The target was a type IV toxin-antitoxin system AbiEi family antitoxin domain-containing protein from Azospirillum.

Target sequence: MTAPMNGTLPMRILHDLRRSGVVTVASGTLVGRFGSASTVSRALRKLVAAEKLEPVQRGLYRVLPEGEPRLAFNRAWSNPGGRFDPDHLIAMTLSRPTFRDVARLCKAYGVGRVRRVLNDLEAENDVPPVLASEWRHRLDNIEKGFRDAARRLSAGRNQAAA

Starting minibinder: MSLSEREEIVVMGFGFYEEEVKEDPELYEKVRKAKSKEELKKVLRPAARKFLEENNIDDEEEFEESLDIVVEVVFDIIKRQ

All structures and effects on binding described here came from calculation rather than experiment.

The first step swapped the binder's Leu3 to Glu, and the predicted effect was positive. Both side chains rested against the target's Leu153 from the start of binder helix 1. Elsewhere, the binder's Glu7 gained a salt bridge to target Lys107 and its Glu8 settled against target Arg100, although its Arg80 came near the like-charged target Arg151. An extra acid plausibly suited this basic surface. Glu3 was carried into the working design.

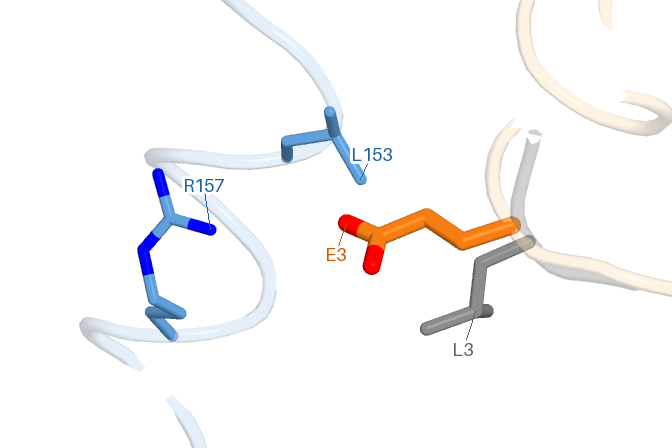
Leu3 to Glu beside target Leu153 and Arg157, with the old side chain in gray, the new one in orange and target residues in blue. Dashes in these pictures mark polar contacts in a single prediction; the text goes by what most predictions agree on, which may be fewer bonds.

Swapping Glu19 to Gln, farther along helix 1, made no appreciable difference to the prediction. The glutamate had formed a salt bridge with target Arg138 and a hydrogen bond with Asn141. Glutamine lost both but lay against Arg138 and Phe99, while the binder's Glu3 picked up bonds to target Arg157 and the Val23 backbone. Gains and losses may have cancelled, and the working design stayed unchanged.

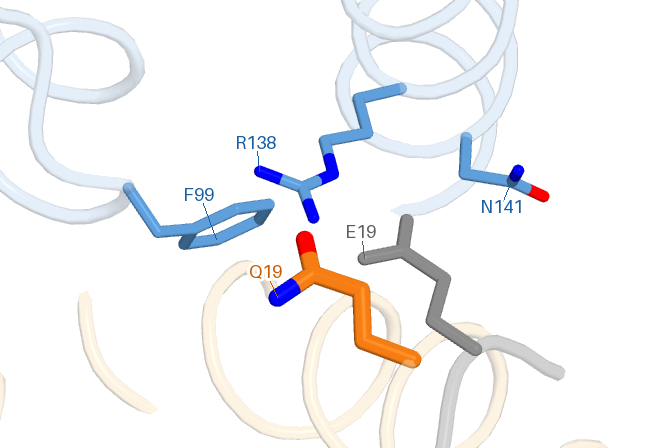
Glu19 to Gln with target Phe99, Arg138 and Asn141.

Phe51 to Met together with Asp76 to Tyr was strongly disfavored by the calculation, which could not place the binder reliably. In helix 3, Phe51 had leaned on the target's Phe99; in helix 4, Asp76 had paired with its Arg152. Losing either the aromatic contact or the charge pair could have been responsible.

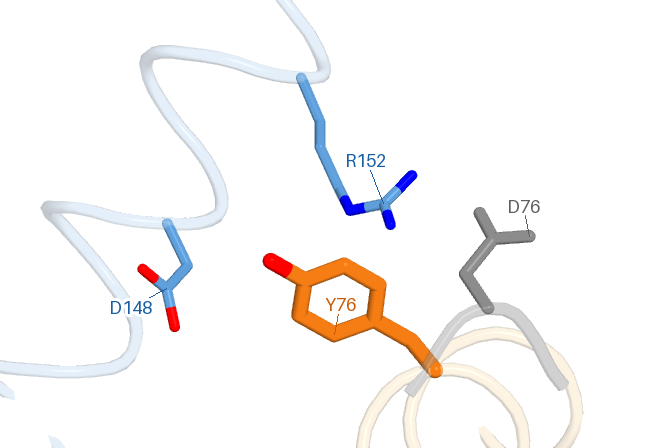
Asp76 to Tyr with target Asp148 and Arg152.

On its own, Glu18 to Trp was expected to hurt binding badly. Both residues sat against the target's Asn141, so the contacts did not explain the drop. A bulky ring may have been a poor substitute for an acid on this polar patch.

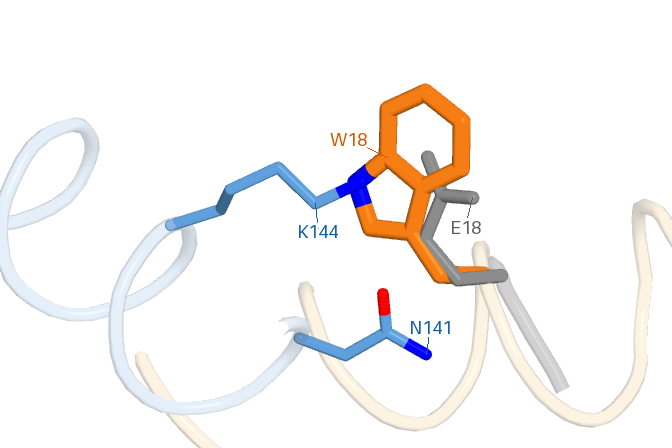
Glu18 to Trp with target Asn141 and Lys144.

The next step combined Gly15 to Leu with Val73 to Asn, and its predicted effect was strongly negative. In helix 1, Gly15 had only grazed the target's Phe99, whereas leucine pressed against it. Val73, in helix 4, had brushed target Asp148 and Arg152, and asparagine brushed only Arg152. The binder shifted, and despite new bonds from its Glu3 and Glu7, its Glu8 lost the salt bridge to target Arg100 and close contact with Arg104. Leucine may have wedged the helix out of position, though it was not tested alone.

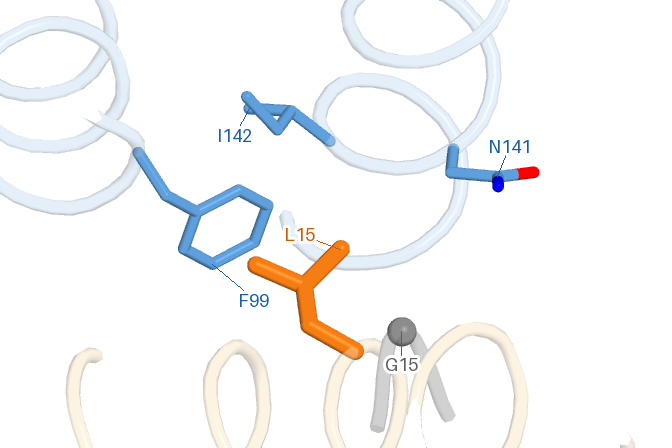
Gly15 to Leu with target Phe99, Asn141 and Ile142.

With Glu7 to Asp and Glu8 to Ser, the calculation turned sharply against the design and found no dependable arrangement for the complex. The binder's Glu7 had bridged to target Lys107 while lying on Phe146, and its Glu8 had bridged to Arg100 and Arg104. Aspartate kept the charge with less reach and serine gave up both, probably leaving this basic cluster poorly matched.

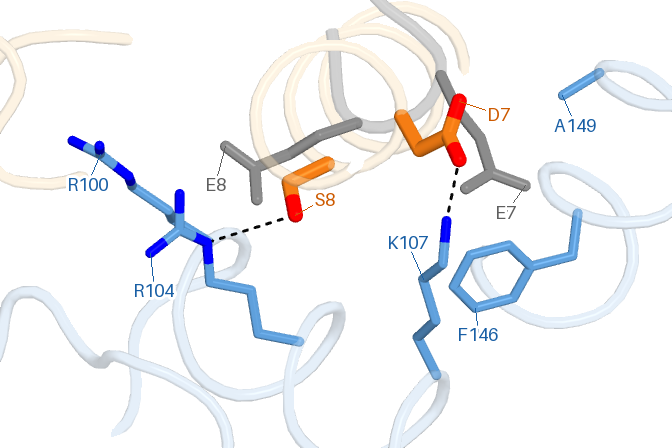
Glu7 to Asp and Glu8 to Ser with target Arg100, Arg104, Lys107, Phe146 and Ala149.

Met12 to Tyr, Glu54 to Asp and Val73 to Asp were together expected to hurt greatly, and the binder's position became uncertain. Met12 had nestled against the target's Phe99 and Arg100, while Glu54 only skimmed Thr98 and Val73 skimmed Asp148 and Arg152. A rigid ring replacing flexible methionine was a reasonable suspect, but the new aspartates, which tend to destabilize helices, could also have contributed.

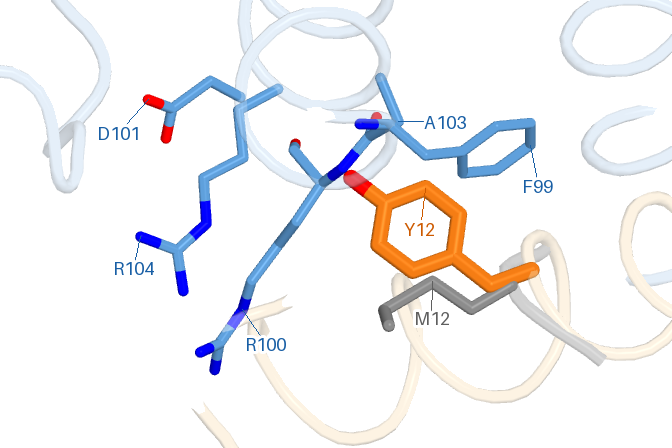
Met12 to Tyr, laid onto the earlier design's pose, with target Phe99, Arg100, Asp101, Ala103 and Arg104.

The predicted effect of Glu8 to Asp, Val11 to Arg and Glu62 to Gln was also heavily negative, with no trustworthy placement. The binder's Val11 had fitted against target Ile142, Gly145 and Phe146, a nonpolar patch likely to be inhospitable to a long, charged arginine. Shortening Glu8 may also have strained its arginine pairings, while Glu62 had made only glancing contact with target Arg100.

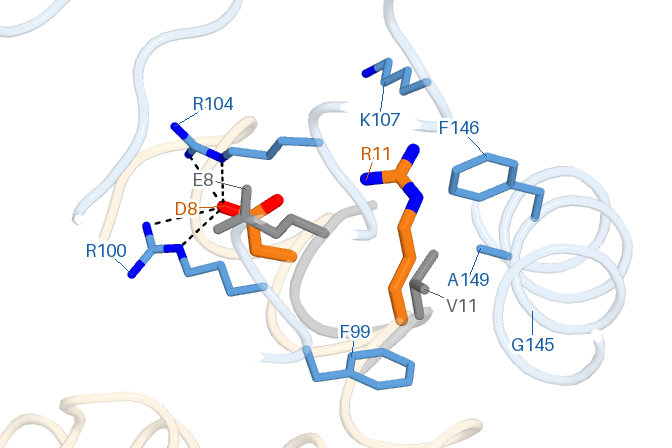
Val11 to Arg and Glu8 to Asp with target Phe99, Arg100, Arg104, Lys107, Gly145, Phe146 and Ala149.

A step joining Glu5 to Tyr, Glu8 to Leu and Arg80 to Tyr was disfavored by a wide margin. Leu8 lay against the target's Arg100, Ala103 and Arg104 but could not form the salt bridges. Tyr5 just reached Arg100, where Glu5 had lacked a steady partner. Tyr80 lost lasting contact, giving up both an attraction to target Asp148 and a possible repulsion from Arg151. Nonpolar contact apparently did not make up for the lost charge pairs.

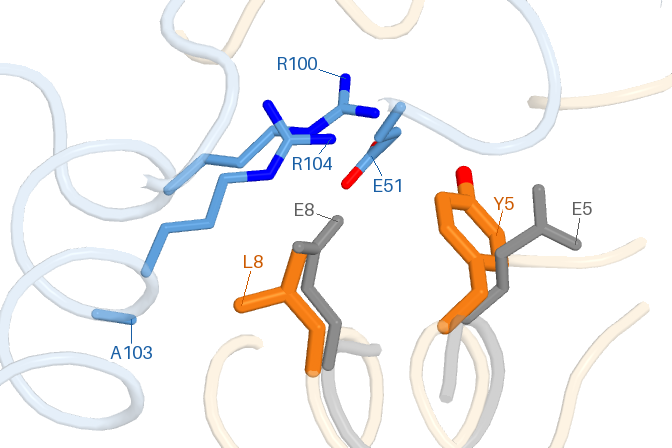
Glu8 to Leu and Glu5 to Tyr with target Glu51, Arg100, Ala103 and Arg104.

The single swap Asn55 to Val, in helix 3, had a negative predicted effect. Asparagine had hydrogen-bonded to the backbone of target Phe99 and Arg100. Valine still touched Arg100 and bonded to it through its own backbone, but its side chain could make no hydrogen bonds. The binder's Glu8 and Ile57 also stopped resting on Arg100, suggesting that the amide had helped seat this region.

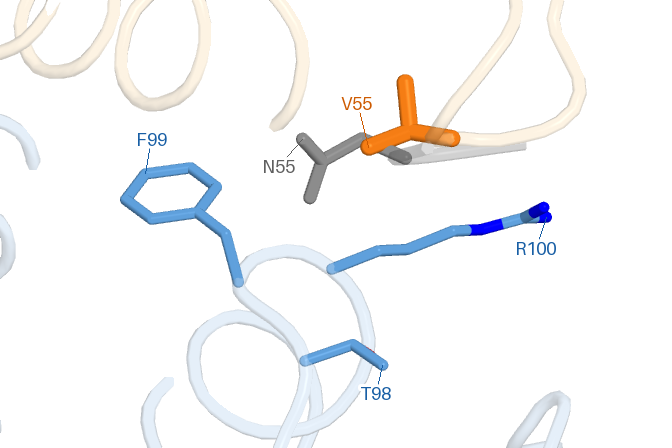
Asn55 to Val with target Thr98, Phe99 and Arg100.

Pairing Glu7 to Asp with Asp76 to Glu was expected to hurt severely, and the model no longer settled on a convincing complex. These acids had paired with target Lys107 and Arg152, respectively. Both swaps preserved charge, so side-chain length or shape probably mattered at one or both positions.

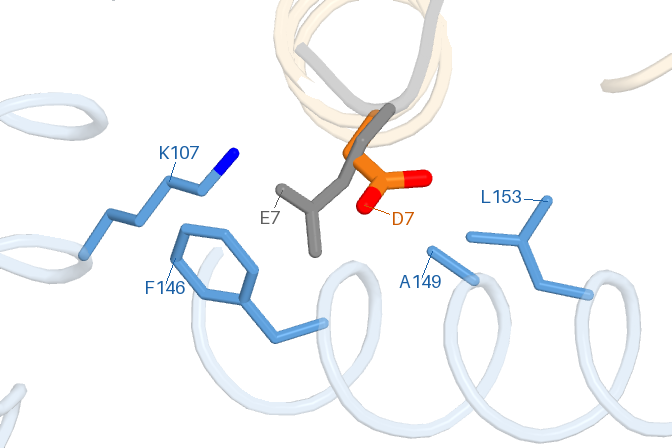
Glu7 to Asp with target Lys107, Phe146, Ala149 and Leu153.

The calculation strongly disfavored Glu7 to Leu, Glu8 to Arg and Glu18 to Gln, leaving the binding geometry unresolved. Leu7 could not replace the salt bridge to target Lys107, and Arg8 put a positive charge where an acid had faced Arg100 and Arg104. Repulsion was a likely cause, although the change beside target Asn141 could not be judged separately.

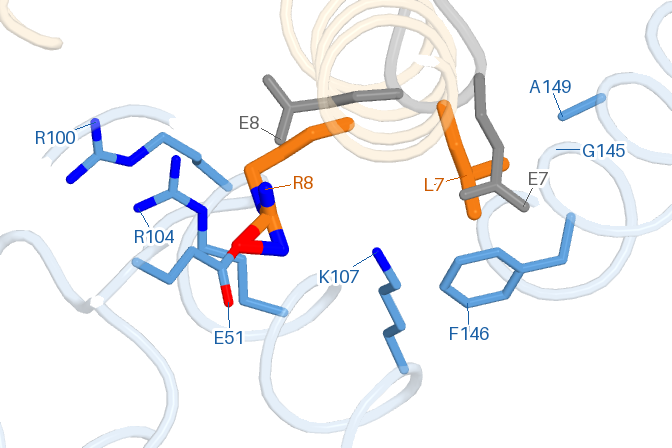
Glu7 to Leu and Glu8 to Arg with target Glu51, Arg100, Arg104, Lys107, Gly145, Phe146 and Ala149.

Phe14 to His, Glu19 to Gln and Gln81 to Leu were together favored by the calculation. In helix 1, Phe14 had covered the target's Lys144, Gly145 and Asp148; histidine stayed on the latter pair and added a hydrogen bond to Asp148. Gln19 again traded its bonds to Arg138 and Asn141 for contact with Phe99, and neither residue at position 81 held a steady contact. The binder's Glu3 gained bonds to target Arg157 and Val23, while its Arg80 lost the bridge to Asp148. Since Gln19 alone had been neutral, the polar histidine ring was a plausible but unproven contributor. All three swaps entered the working design.

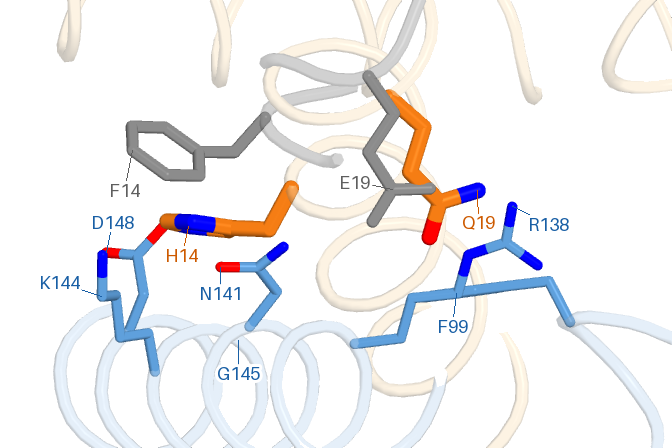
Phe14 to His and Glu19 to Gln with target Phe99, Arg138, Asn141, Lys144, Gly145 and Asp148.

For Glu8 to Lys with Glu18 to Gln, the predicted effect was large and negative. Gln18 kept the contact with target Asn141. Lys8 still lay along Arg104 but lost the salt bridges to it and to Arg100, and nearby the binder's Ser4 lost its hydrogen bond to target Lys107. Charge reversal again offered the simplest explanation, though Gln18 had accompanied it both times.

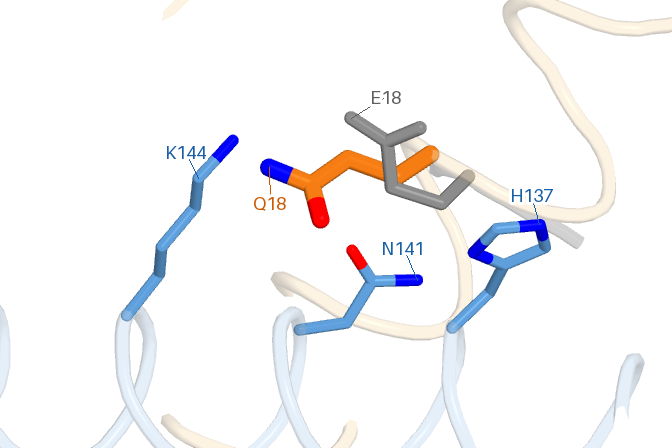
Glu18 to Gln with target His137, Asn141 and Lys144.

Glu5 to Gln and Val10 to Ile, both in helix 1, were expected to help. Position 5 had no lasting target contact before or after. Isoleucine met the same target residues as valine, Asp148, Ala149 and Arg152, while the binder's Glu3 drew away from Val23 and Leu153. The contacts gave no clear explanation, although the extra carbon may have filled the space better. The working design took both swaps.

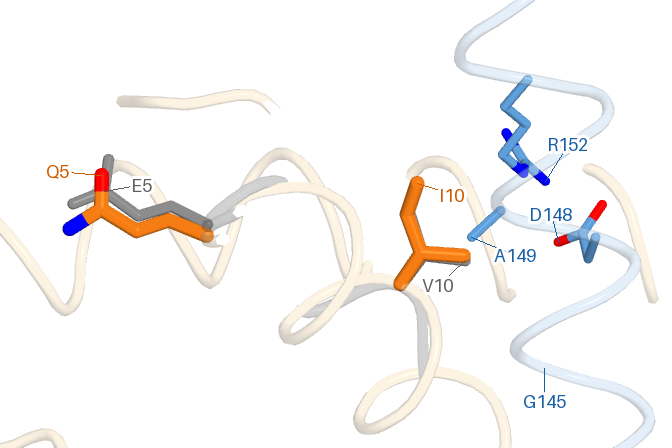
Val10 to Ile and Glu5 to Gln with target Gly145, Asp148, Ala149 and Arg152.

Arg6 to Ala, Glu7 to Asp and Val73 to Thr had a negative predicted effect. Alanine gave up Arg6's contact with target Leu153. Asp7 merely brushed Lys107, Ala149 and Leu153, losing the salt bridge and the contact with Phe146. Thr73 gained a hydrogen bond to target Arg152, which apparently could not offset the losses along helix 1.

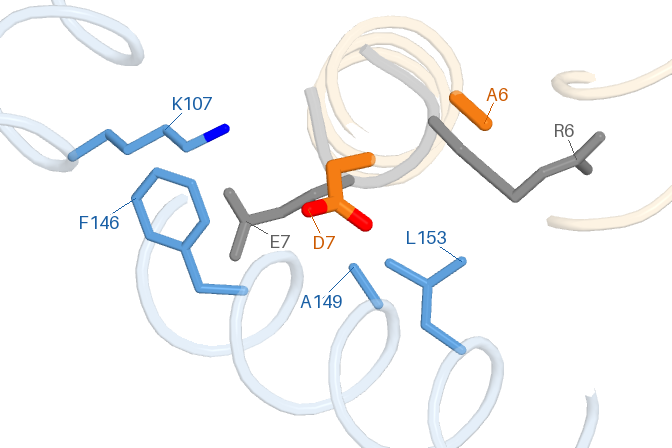
Glu7 to Asp and Arg6 to Ala with target Lys107, Phe146, Ala149 and Leu153.

The best design overall therefore carried Glu3, Gln5, Ile10, His14, Gln19 and Leu81. The calculation favored it far above the starting binder and modelled its interface with confidence.

Final sequence: MSESQREEIIVMGHGFYEQEVKEDPELYEKVRKAKSKEELKKVLRPAARKFLEENNIDDEEEFEESLDIVVEVVFDIIKRL

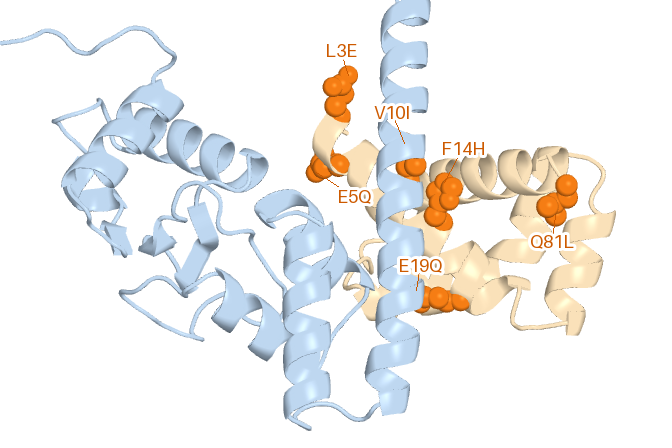
The whole final complex, with the target in pale blue, the binder in pale orange and side chains that differ from the start as orange spheres.

The predictions favored a binder whose first helix met the target's basic residues with long acids: Glu7 for Lys107, Glu8 for Arg100 and Arg104, and Glu3 for Arg157. Beside them, the favored design placed nonpolar side chains, with Val11 on the target's Ile142, Gly145 and Phe146, Ile10 on Ala149, and Met12 and Phe51 on Phe99. Polar support came from His14 bonding to target Asp148, Asn55 to the Phe99 and Arg100 backbone, and Asp76 to Arg152, while position 19 accepted either acid or amide.

The clearest things to avoid, because they were tested alone, were tryptophan at binder position 18 and valine at 55. Every design that altered Glu7 or Glu8 was also disfavored, as were those with arginine at 11, tyrosine at 12, leucine at 15 or a replacement for Asp76, though these swaps always came with others. Overall, the predictions favored keeping the charge and reach of the central acids and making only modest changes in size around them.